# Mutations in a minibinder against a polymerase beta nucleotidyltransferase domain

The target was a polymerase beta nucleotidyltransferase domain-containing protein from unclassified Bacteroidota.

Target sequence: MSASSSDLATALARVLRAQRGVRFAVLYGSHAEGRATPVSDLDVAVYVDDAGDVLAVAAVLDEAFPEVHVDLVDLSVQPSLVYYEILASGRLLFARDDAFFKKEKLRVMREYLDFRPTYERMLDAMDRRIEAGDYGQPA

Starting binder sequence: SRREARIRQFTLRIRALRVEFEAAKAQGREAEYAYVKRMGKALMFYGRKYGRSDSPELREAIEDFERALQ

Computed backbone of the complex, before any changes:
């Protein structure tokens, strides 16, 4: 697989825009950041509404891009940490409704900011238990 | 190196969270199970971002947790 990231983004947008219920799609990861290699996964996130079927979308992507591993994420079921990171660092492939996309981006940012202190406290507690050997794997 | 330390940090975190997930599941604690699953998805996402190409141990930890979620 040696197609450029721009060529892949264009092909992804065409395929995903044809899928019922895909409200918007984002390319993220190494391809979006310009550091992809020939063995890099194609990291794609979609927002699929009730009219859509994320398993059908995954099947179509596998068929359209057989030479690359496509890692598909359904944003509608992701925790705010993941959702926000993808929207912040990714490249929008398309949005059927720009107002809906902007509203979702704002909602997710608010949820991320509300949850971040709790997530950080949990990680600190987990790190302390790891260092204490509570999981049998001291630092 | 700082990169190696960060990769190991994520590996240990993912393994620890799998232990918490298995314990909650075994004890029938459904609310805690859903919370731990959500946190696990976040940790695996960041782990892949920081260590996908460089660490068999991190890859294994992620794969093990993914299998446990099925």
């Amino acid at each position: 697989m040696s197609a450029s990231s721009s060529d892949l983004a264009t092909a992804l947008a065409r395929v995903l825009r044809a899928q019922r219920g895909v409200r918007f799609a984002v390319l993220y990861g190494s391809h979006a950041e310009g550091r992809a290699t020939p063995v890099s996964d194609l990291d794609v996130a979609v927002y699929v509404d009730d009219a859509g079927d994320v398993l059908a979308v995954a099947a179509v992507l596998d068929e359209a891009f057989p030479e690359v591993h496509v890692d598909l994420v359904d944003l509608s079921v992701q925790p705010s940490l993941v959702y926000y990171e993808i929207l912040a660092s990714g490249r929008l492939l398309f949005a059927r409704d720009d107002a809906f996309f902007k509203k979702e981006k704002l909602r997710v940012m608010r949820e991320y900011l509300d949850f971040r202190p709790t997530y950080e406290r949990m990680l600190d507690a987990m790190d302390r238990r790891i260092e204490a050997g509570d999981y049998g794997q001291p630092a | 190196s700082r990169r190696e330390a960060r990769i190991r940090q994520f590996t240990l975190r993912i393994r620890a969270l799998r232990v918490e997930f298995e314990a909650a599941k075994a004890q029938g604690r459904e609310a805690e199970y859903a919370y731990v699953k959500r946190m696990g998805k976040a940790l695996m996402f960041y782990g892949r971002k920081y260590g996908r190409s460089d660490s068999p141990e991190l890859r294994e930890a992620i794969e093990d947790f993914e299998r446990a979620l099925q």

All structures were computed, and every effect on binding is a prediction drawn from them, not a measurement.

## Round 1: methionine in place of Arg13

With methionine in place of Arg13 in helix 1, the binder ranked far worse than the starting design, which remained the parent. The arginine had lain against target Leu123 and Met126 and formed a salt bridge with target Asp127. The variant could not be placed reliably on the target. Methionine offers a nonpolar chain but no charge, so losing the salt bridge was a plausible cause.

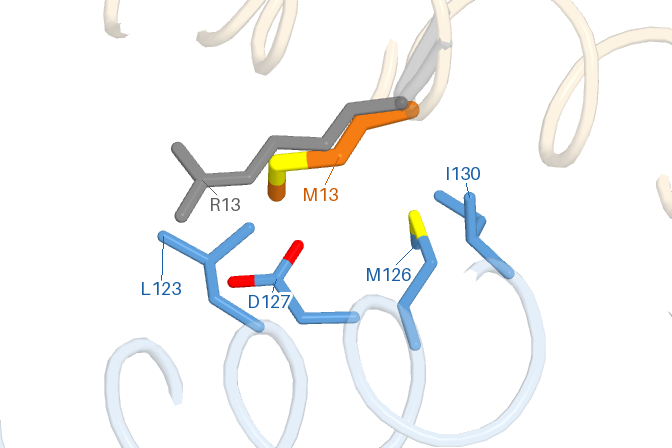
Methionine (orange) in place of Arg13 (gray), overlaid on the parent's pose, with target Leu123, Met126, Asp127 and Ile130 in blue. Each close-up shows one of several predicted models, with close polar atoms joined by dashes; the text goes by what most predictions agree on, which may be fewer bonds.

## Round 2: glutamine in place of Tyr35

Glutamine at this helix 2 position was far superior by the score, and the variant became the parent. The tyrosine had rested against target Phe115 and Met122, whereas glutamine kept only Met122. Farther along the helix, binder Lys49 gained a salt bridge with target Asp71, and binder Phe45 exchanged target Ile86 for Val73. Removing the bulky ring may have let the helix settle more favorably.

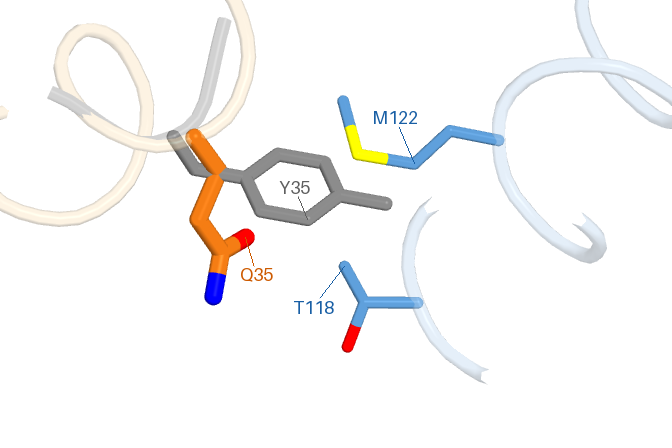
Glutamine in place of Tyr35, with the old binder overlaid on the new pose, beside target Thr118 and Met122.

## Round 3: leucine in place of Ala31

This helix 2 mutation left the ranking about the same and was not kept. Neither side chain touched the target consistently, so the added nonpolar bulk apparently found no partner. A new hydrogen bond between binder Arg38 and target Ser80 brought no evident benefit.

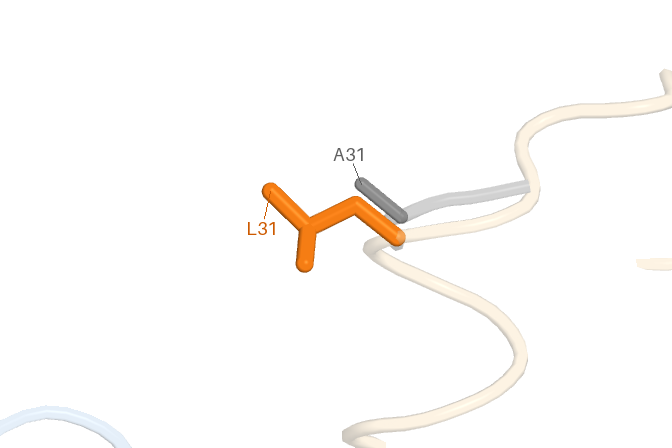
Leucine in place of Ala31, with no target residue near enough to draw.

## Round 4: glutamate in place of Arg13, lysine in place of Ala16

Together, these helix 1 mutations ranked worse and were discarded. The pose shifted, and binder Glu13 paired with target Arg129, where arginine had paired with target Asp127. Binder Ala16 had nestled among target Met126, Ile130 and Tyr135, but lysine made no lasting contact. Binder Gln9 and Phe10 reached the target, while binder Leu12, Leu17 and Val19 lost nonpolar contacts. Either the charge reversal or a long, charged residue at a snug hydrophobic site could have displaced the helix.

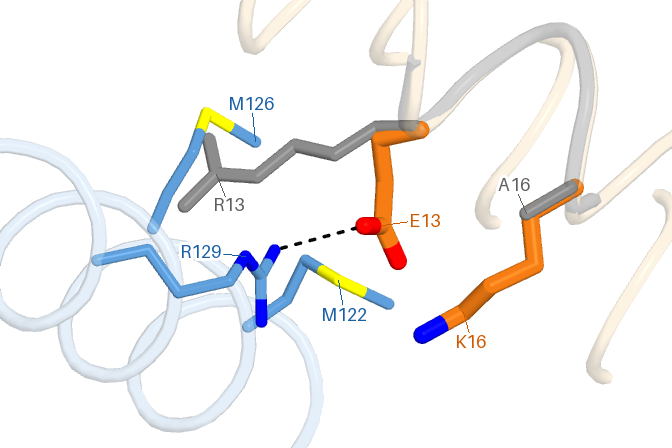
Glutamate in place of Arg13 and lysine in place of Ala16, with the old binder overlaid on the new pose, near target Met122, Met126 and Arg129.

## Round 5: glutamate in place of Arg38

Reversing this charge in helix 2 gave a design inferior by the score, and the parent stood. Arginine had leaned on target Phe115, while glutamate only grazed that ring and target Pro79. The shorter side chain may have covered this patch less well in this parent.

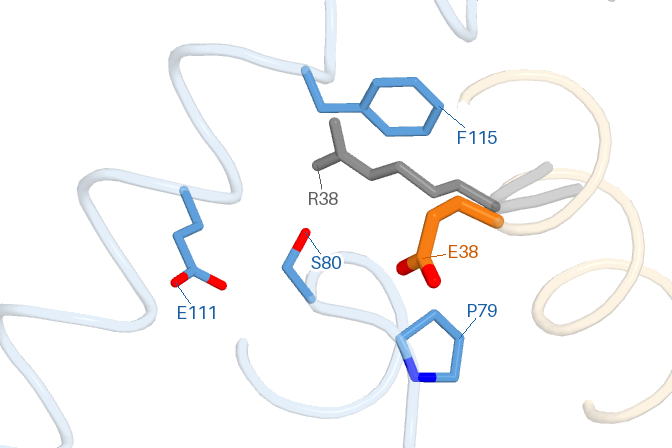
Glutamate in place of Arg38, near target Pro79, Ser80, Glu111 and Phe115.

## Round 6: alanine in place of Leu17, leucine in place of Val19

The design with both helix 1 mutations ranked better and became the parent. Binder Ala17 largely gave up leucine's contact with target Met126, which binder Met39 now reached from helix 2. Binder Leu19 lay against target Tyr135, as valine had. More room around the target methionine or a closer fit to the tyrosine could explain the gain, but neither mutation was tested alone.

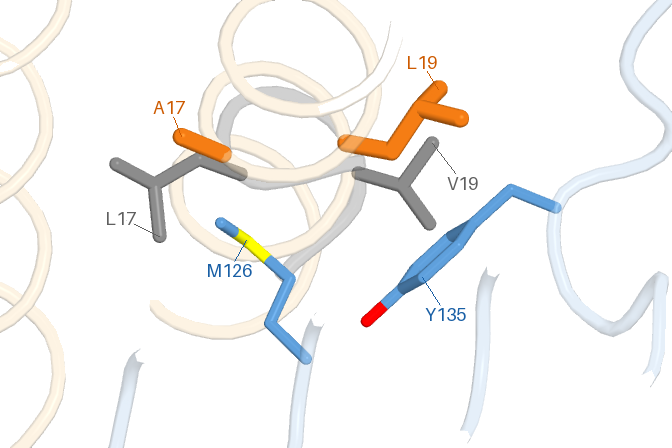
Alanine in place of Leu17 and leucine in place of Val19, with target Met126 and Tyr135.

## Round 7: tyrosine in place of Arg8

Tyrosine at this early position in helix 1 ranked about level with the parent and was dropped. Arginine's hydrogen bond to the backbone of target Pro138 disappeared, and the ring found no stable partner. Binder Arg52 meanwhile gained a hydrogen bond to target His69. The lost bond seemed either minor or offset.

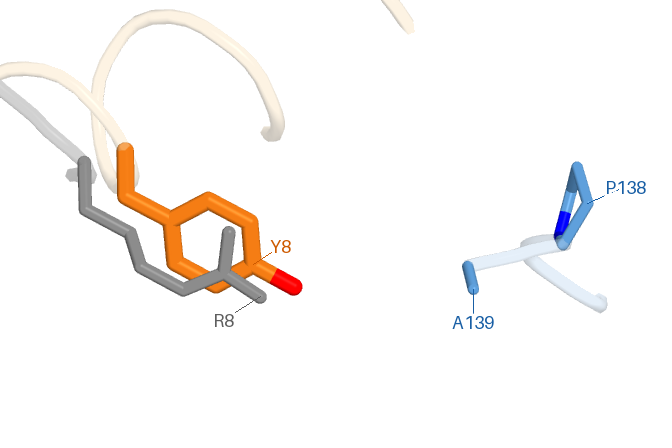
Tyrosine in place of Arg8, beside target Pro138 and Ala139.

## Round 8: tyrosine in place of Arg52

The score was essentially unchanged by this mutation in the loop after helix 2, so arginine stayed. It had touched target Asp41 in the parent, whereas tyrosine made no persistent contact. That interaction probably contributed little.

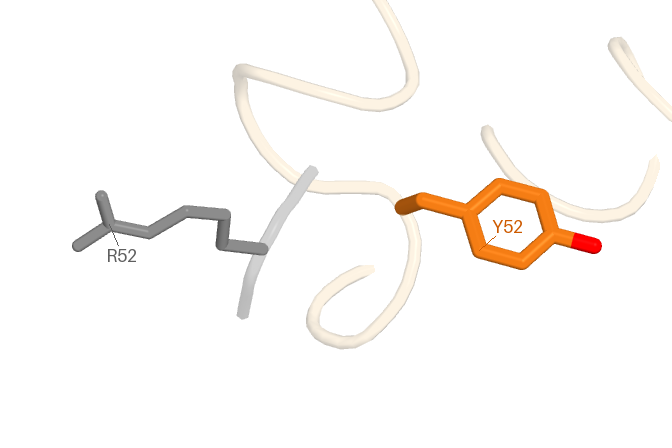
Tyrosine in place of Arg52, with the old binder overlaid on the new pose and no target residue close enough to show.

## Round 9: histidine in place of Arg15, methionine in place of Ala16

This helix 1 pair was inferior by the score and was not carried forward. Binder position 15 only brushed the target with either residue. Methionine kept alanine's neighbors and also reached target Arg129. However, target Tyr135 lost its contacts with binder Leu19 and Glu20, including the glutamate's hydrogen bond, and met binder Leu12 instead. The larger residue at position 16 may have crowded the site, although a histidine effect could not be excluded.

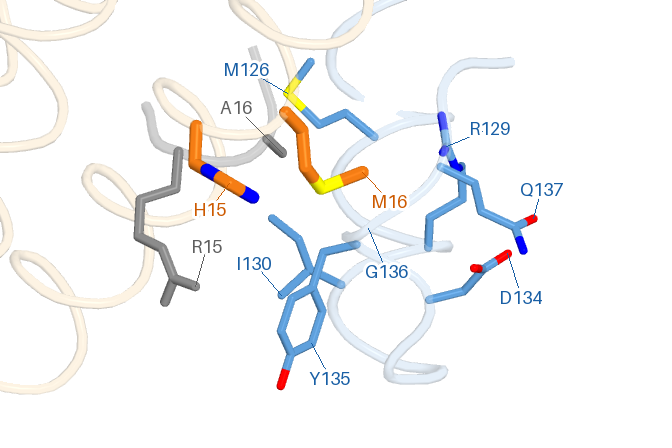
Histidine in place of Arg15 and methionine in place of Ala16, with target residues including Met126, Arg129, Ile130 and Tyr135.

## Round 10: alanine in place of Glu20

Trimming this helix 1 side chain to alanine made the design rank worse, and glutamate was retained. It had formed a salt bridge with target Arg129 and had both touched and hydrogen-bonded to target Tyr135. Alanine preserved none of this, suggesting that the site rewarded glutamate's reach and carboxylate group.

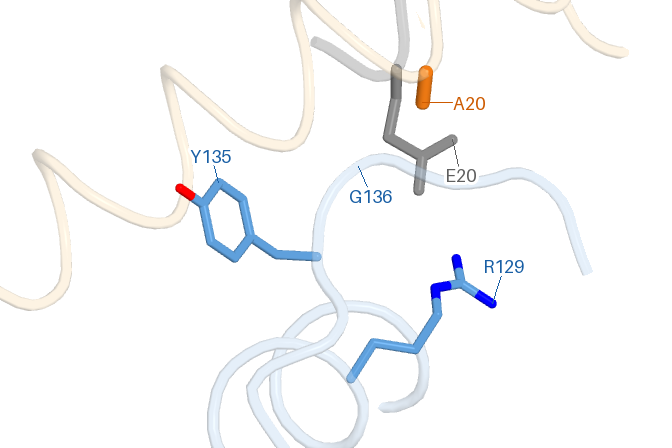
Alanine in place of Glu20, near target Arg129, Tyr135 and Gly136.

## Round 11: phenylalanine in place of Met39, glutamate in place of Lys49

These helix 2 mutations ranked worse than the parent and were set aside. Phenylalanine met the same target residues as methionine: Tyr119, Met122, Leu123 and Met126. Lysine had hydrogen-bonded to target Tyr28 and formed salt bridges with target Asp43 and Asp71, whereas glutamate put a negative charge beside those aspartates. Binder Gln35, Val36 and Ala42 also lost contacts. Charge repulsion was the likeliest explanation, though the rigid ring may have contributed.

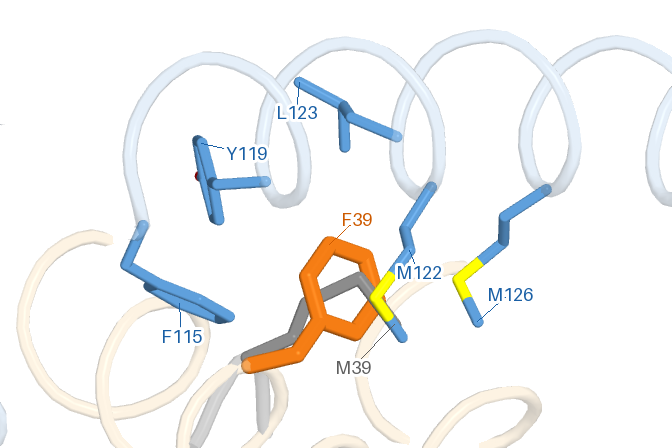
Phenylalanine in place of Met39, among target Phe115, Tyr119, Met122, Leu123 and Met126.

## Round 12: valine in place of Ala42

Valine at this helix 2 site was superior by the score and passed into the new parent. Alanine had reached only target Leu81, while valine also met target Pro79, Val82 and Tyr119. Its branched, nonpolar side chain appeared to fill a hydrophobic hollow that alanine had left partly empty.

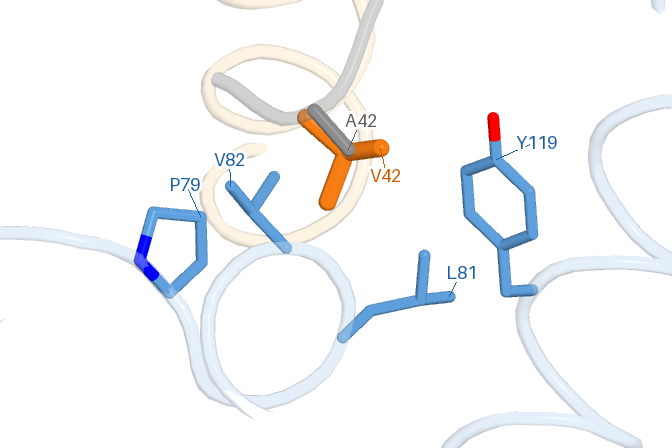
Valine in place of Ala42, with target Pro79, Leu81, Val82 and Tyr119.

## Round 13: arginine in place of Glu63

This charge reversal in helix 3 made no clear difference to the ranking and was not adopted. Neither residue engaged the target, which probably explained why the charge mattered little. Binder Gln35 lost its contact with target Phe115 at no apparent cost.

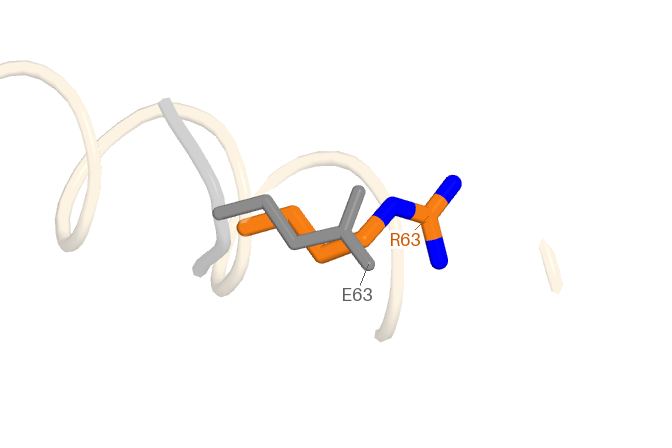
Arginine in place of Glu63, with no target residue within drawing range.

## Round 14: isoleucine in place of Leu12, glutamate in place of Arg38

With these mutations in helices 1 and 2, the design was comparable to the parent by the score and did not replace it. Isoleucine kept leucine's contact with target Ile130 but not target Gln137. Binder Arg13 gained target Met126, and binder Val36 lost target Met122. Unlike in round 5, binder Glu38 stayed against target Phe115. Keeping that contact may have mattered more than the charge, but it was unclear whether binder Ile12 or the mutations adopted since then made the difference.

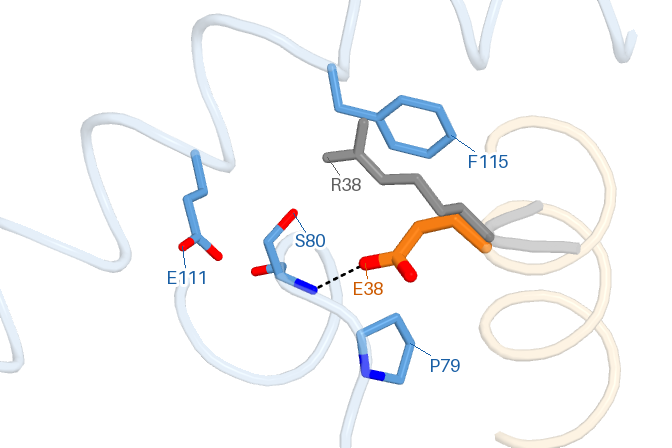
Glutamate in place of Arg38, alongside target Pro79, Ser80, Glu111 and Phe115.

## Round 15: tyrosine in place of Met39

The variant with tyrosine in the middle of helix 2 ranked worse, so methionine remained. The ring touched target Tyr119, Met122 and Met126 but missed Leu123, and binder Gln35 lost target Phe115. New contacts of binder Arg13 with target Met126 and binder Arg52 with target Asp43 did not compensate. Flexible methionine probably fitted this nonpolar surface better than an aromatic ring, a reading compatible with round 11.

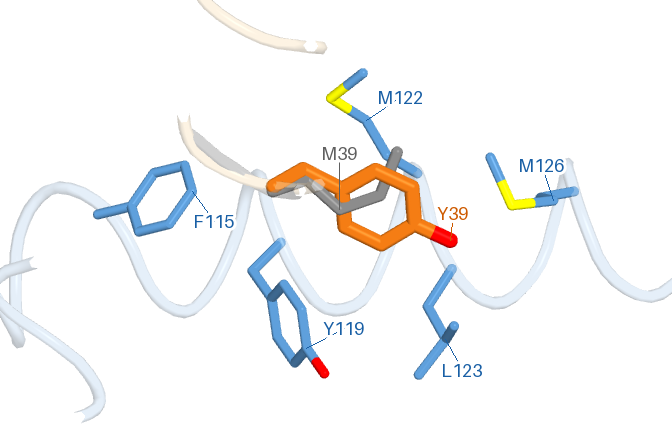
Tyrosine in place of Met39, with target Phe115, Tyr119, Met122, Leu123 and Met126.

## Round 16: proline in place of Arg2, valine in place of Ile62

The ranking hardly moved with these mutations, at the start of helix 1 and in helix 3, and neither was kept. Both positions lacked stable target contacts before and after. Proline is often tolerated in a helix's first turn, where its missing amide hydrogen costs little.

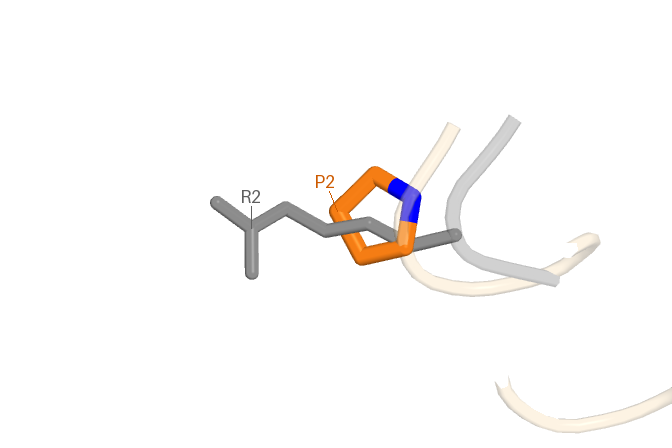
Proline in place of Arg2, with no target residue near enough to appear.

## Round 17: isoleucine in place of Leu12, alanine in place of Lys37

This combination across helices 1 and 2 ranked on a par with the parent, which was retained. Isoleucine again held target Ile130 and lost Gln137, while binder position 37 had no regular partner either way. Binder Arg13 and Glu20 gained contact with target Met126, and binder Val36 lost target Met122. As in round 14, either branched side chain seemed acceptable at position 12.

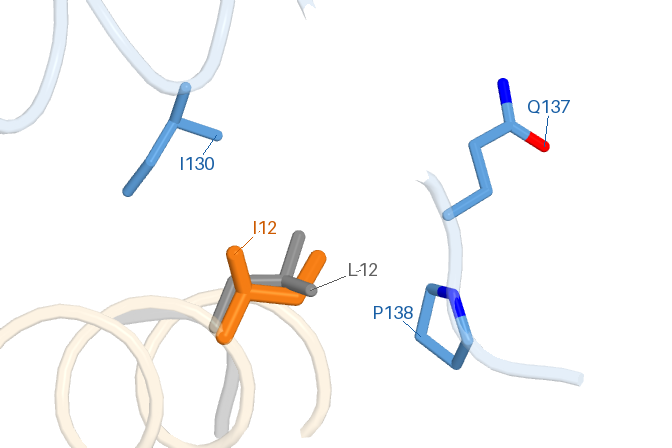
Isoleucine in place of Leu12, near target Ile130, Gln137 and Pro138.

## Round 18: proline in place of Glu30

Proline near the start of helix 2 was neither superior nor inferior by the score and was not adopted. Neither residue made sustained contact with the target, and the helix's opening turn presumably accommodated the ring.

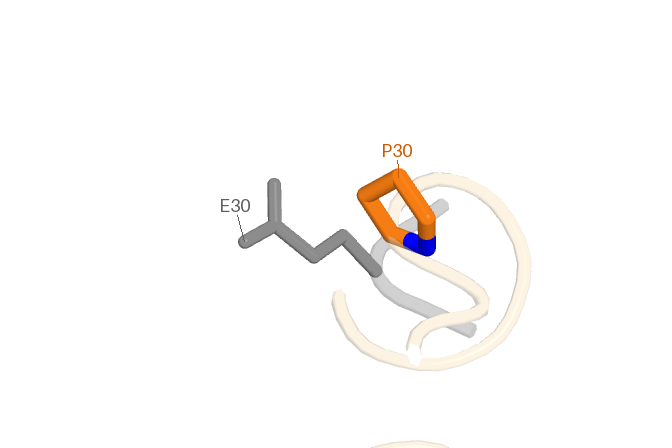
Proline in place of Glu30, with no target residue close enough to draw.

## The final design

The best design was the one from round 12, which ranked far better than the start and had a confidently predicted interface. It carried alanine in place of Leu17, leucine in place of Val19, glutamine in place of Tyr35 and valine in place of Ala42.

Final sequence: SRREARIRQFTLRIRAARLEFEAAKAQGREAEYAQVKRMGKVLMFYGRKYGRSDSPELREAIEDFERALQ

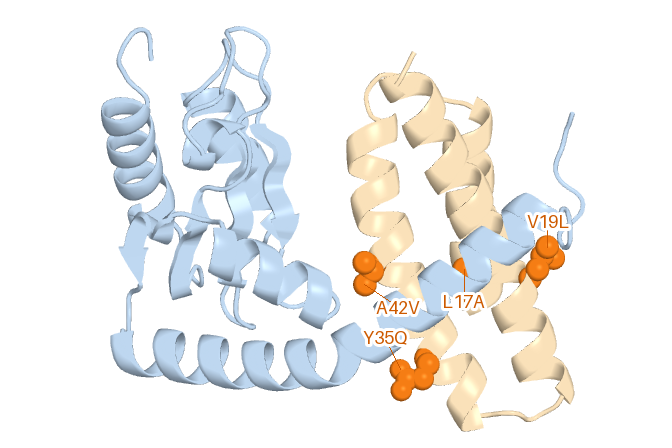
The final complex, with the target in pale blue, the binder in pale orange and side chains that differ from the start as orange spheres.

## What the target wants from a binder

The predictions favored two helices presenting nonpolar side chains flanked by matched charges. On helix 1, they favored binder Arg13 opposite target Asp127 and binder Glu20 opposite target Arg129 and Tyr135. A small residue, binder Ala16, suited the patch formed by target Met126, Ile130 and Tyr135, with branched nonpolar residues alongside at binder positions 12 and 19. Binder Ala17 and Leu19 were favored as a pair.

On helix 2, the predictions preferred glutamine to tyrosine at position 35, flexible methionine at 39 against the target helix from Tyr119 to Met126, and valine at 42 beside target Leu81 and Val82. Binder Lys49 complemented target Asp43 and Asp71. Binder Phe45 and Tyr46 also lay in the interface but were never varied.

The changes to avoid were removing the charge at binder position 13 or 20 and placing tyrosine at 35 or 39. Long side chains at 16 and an acid at 49 also looked unfavorable, though they were tested only alongside other mutations, and glutamate at 38 was costly in one setting but not another. Mutations at the rim or away from the interface, at binder positions 2, 8, 30, 31, 37, 52, 62 and 63, offered no predicted gain in binding.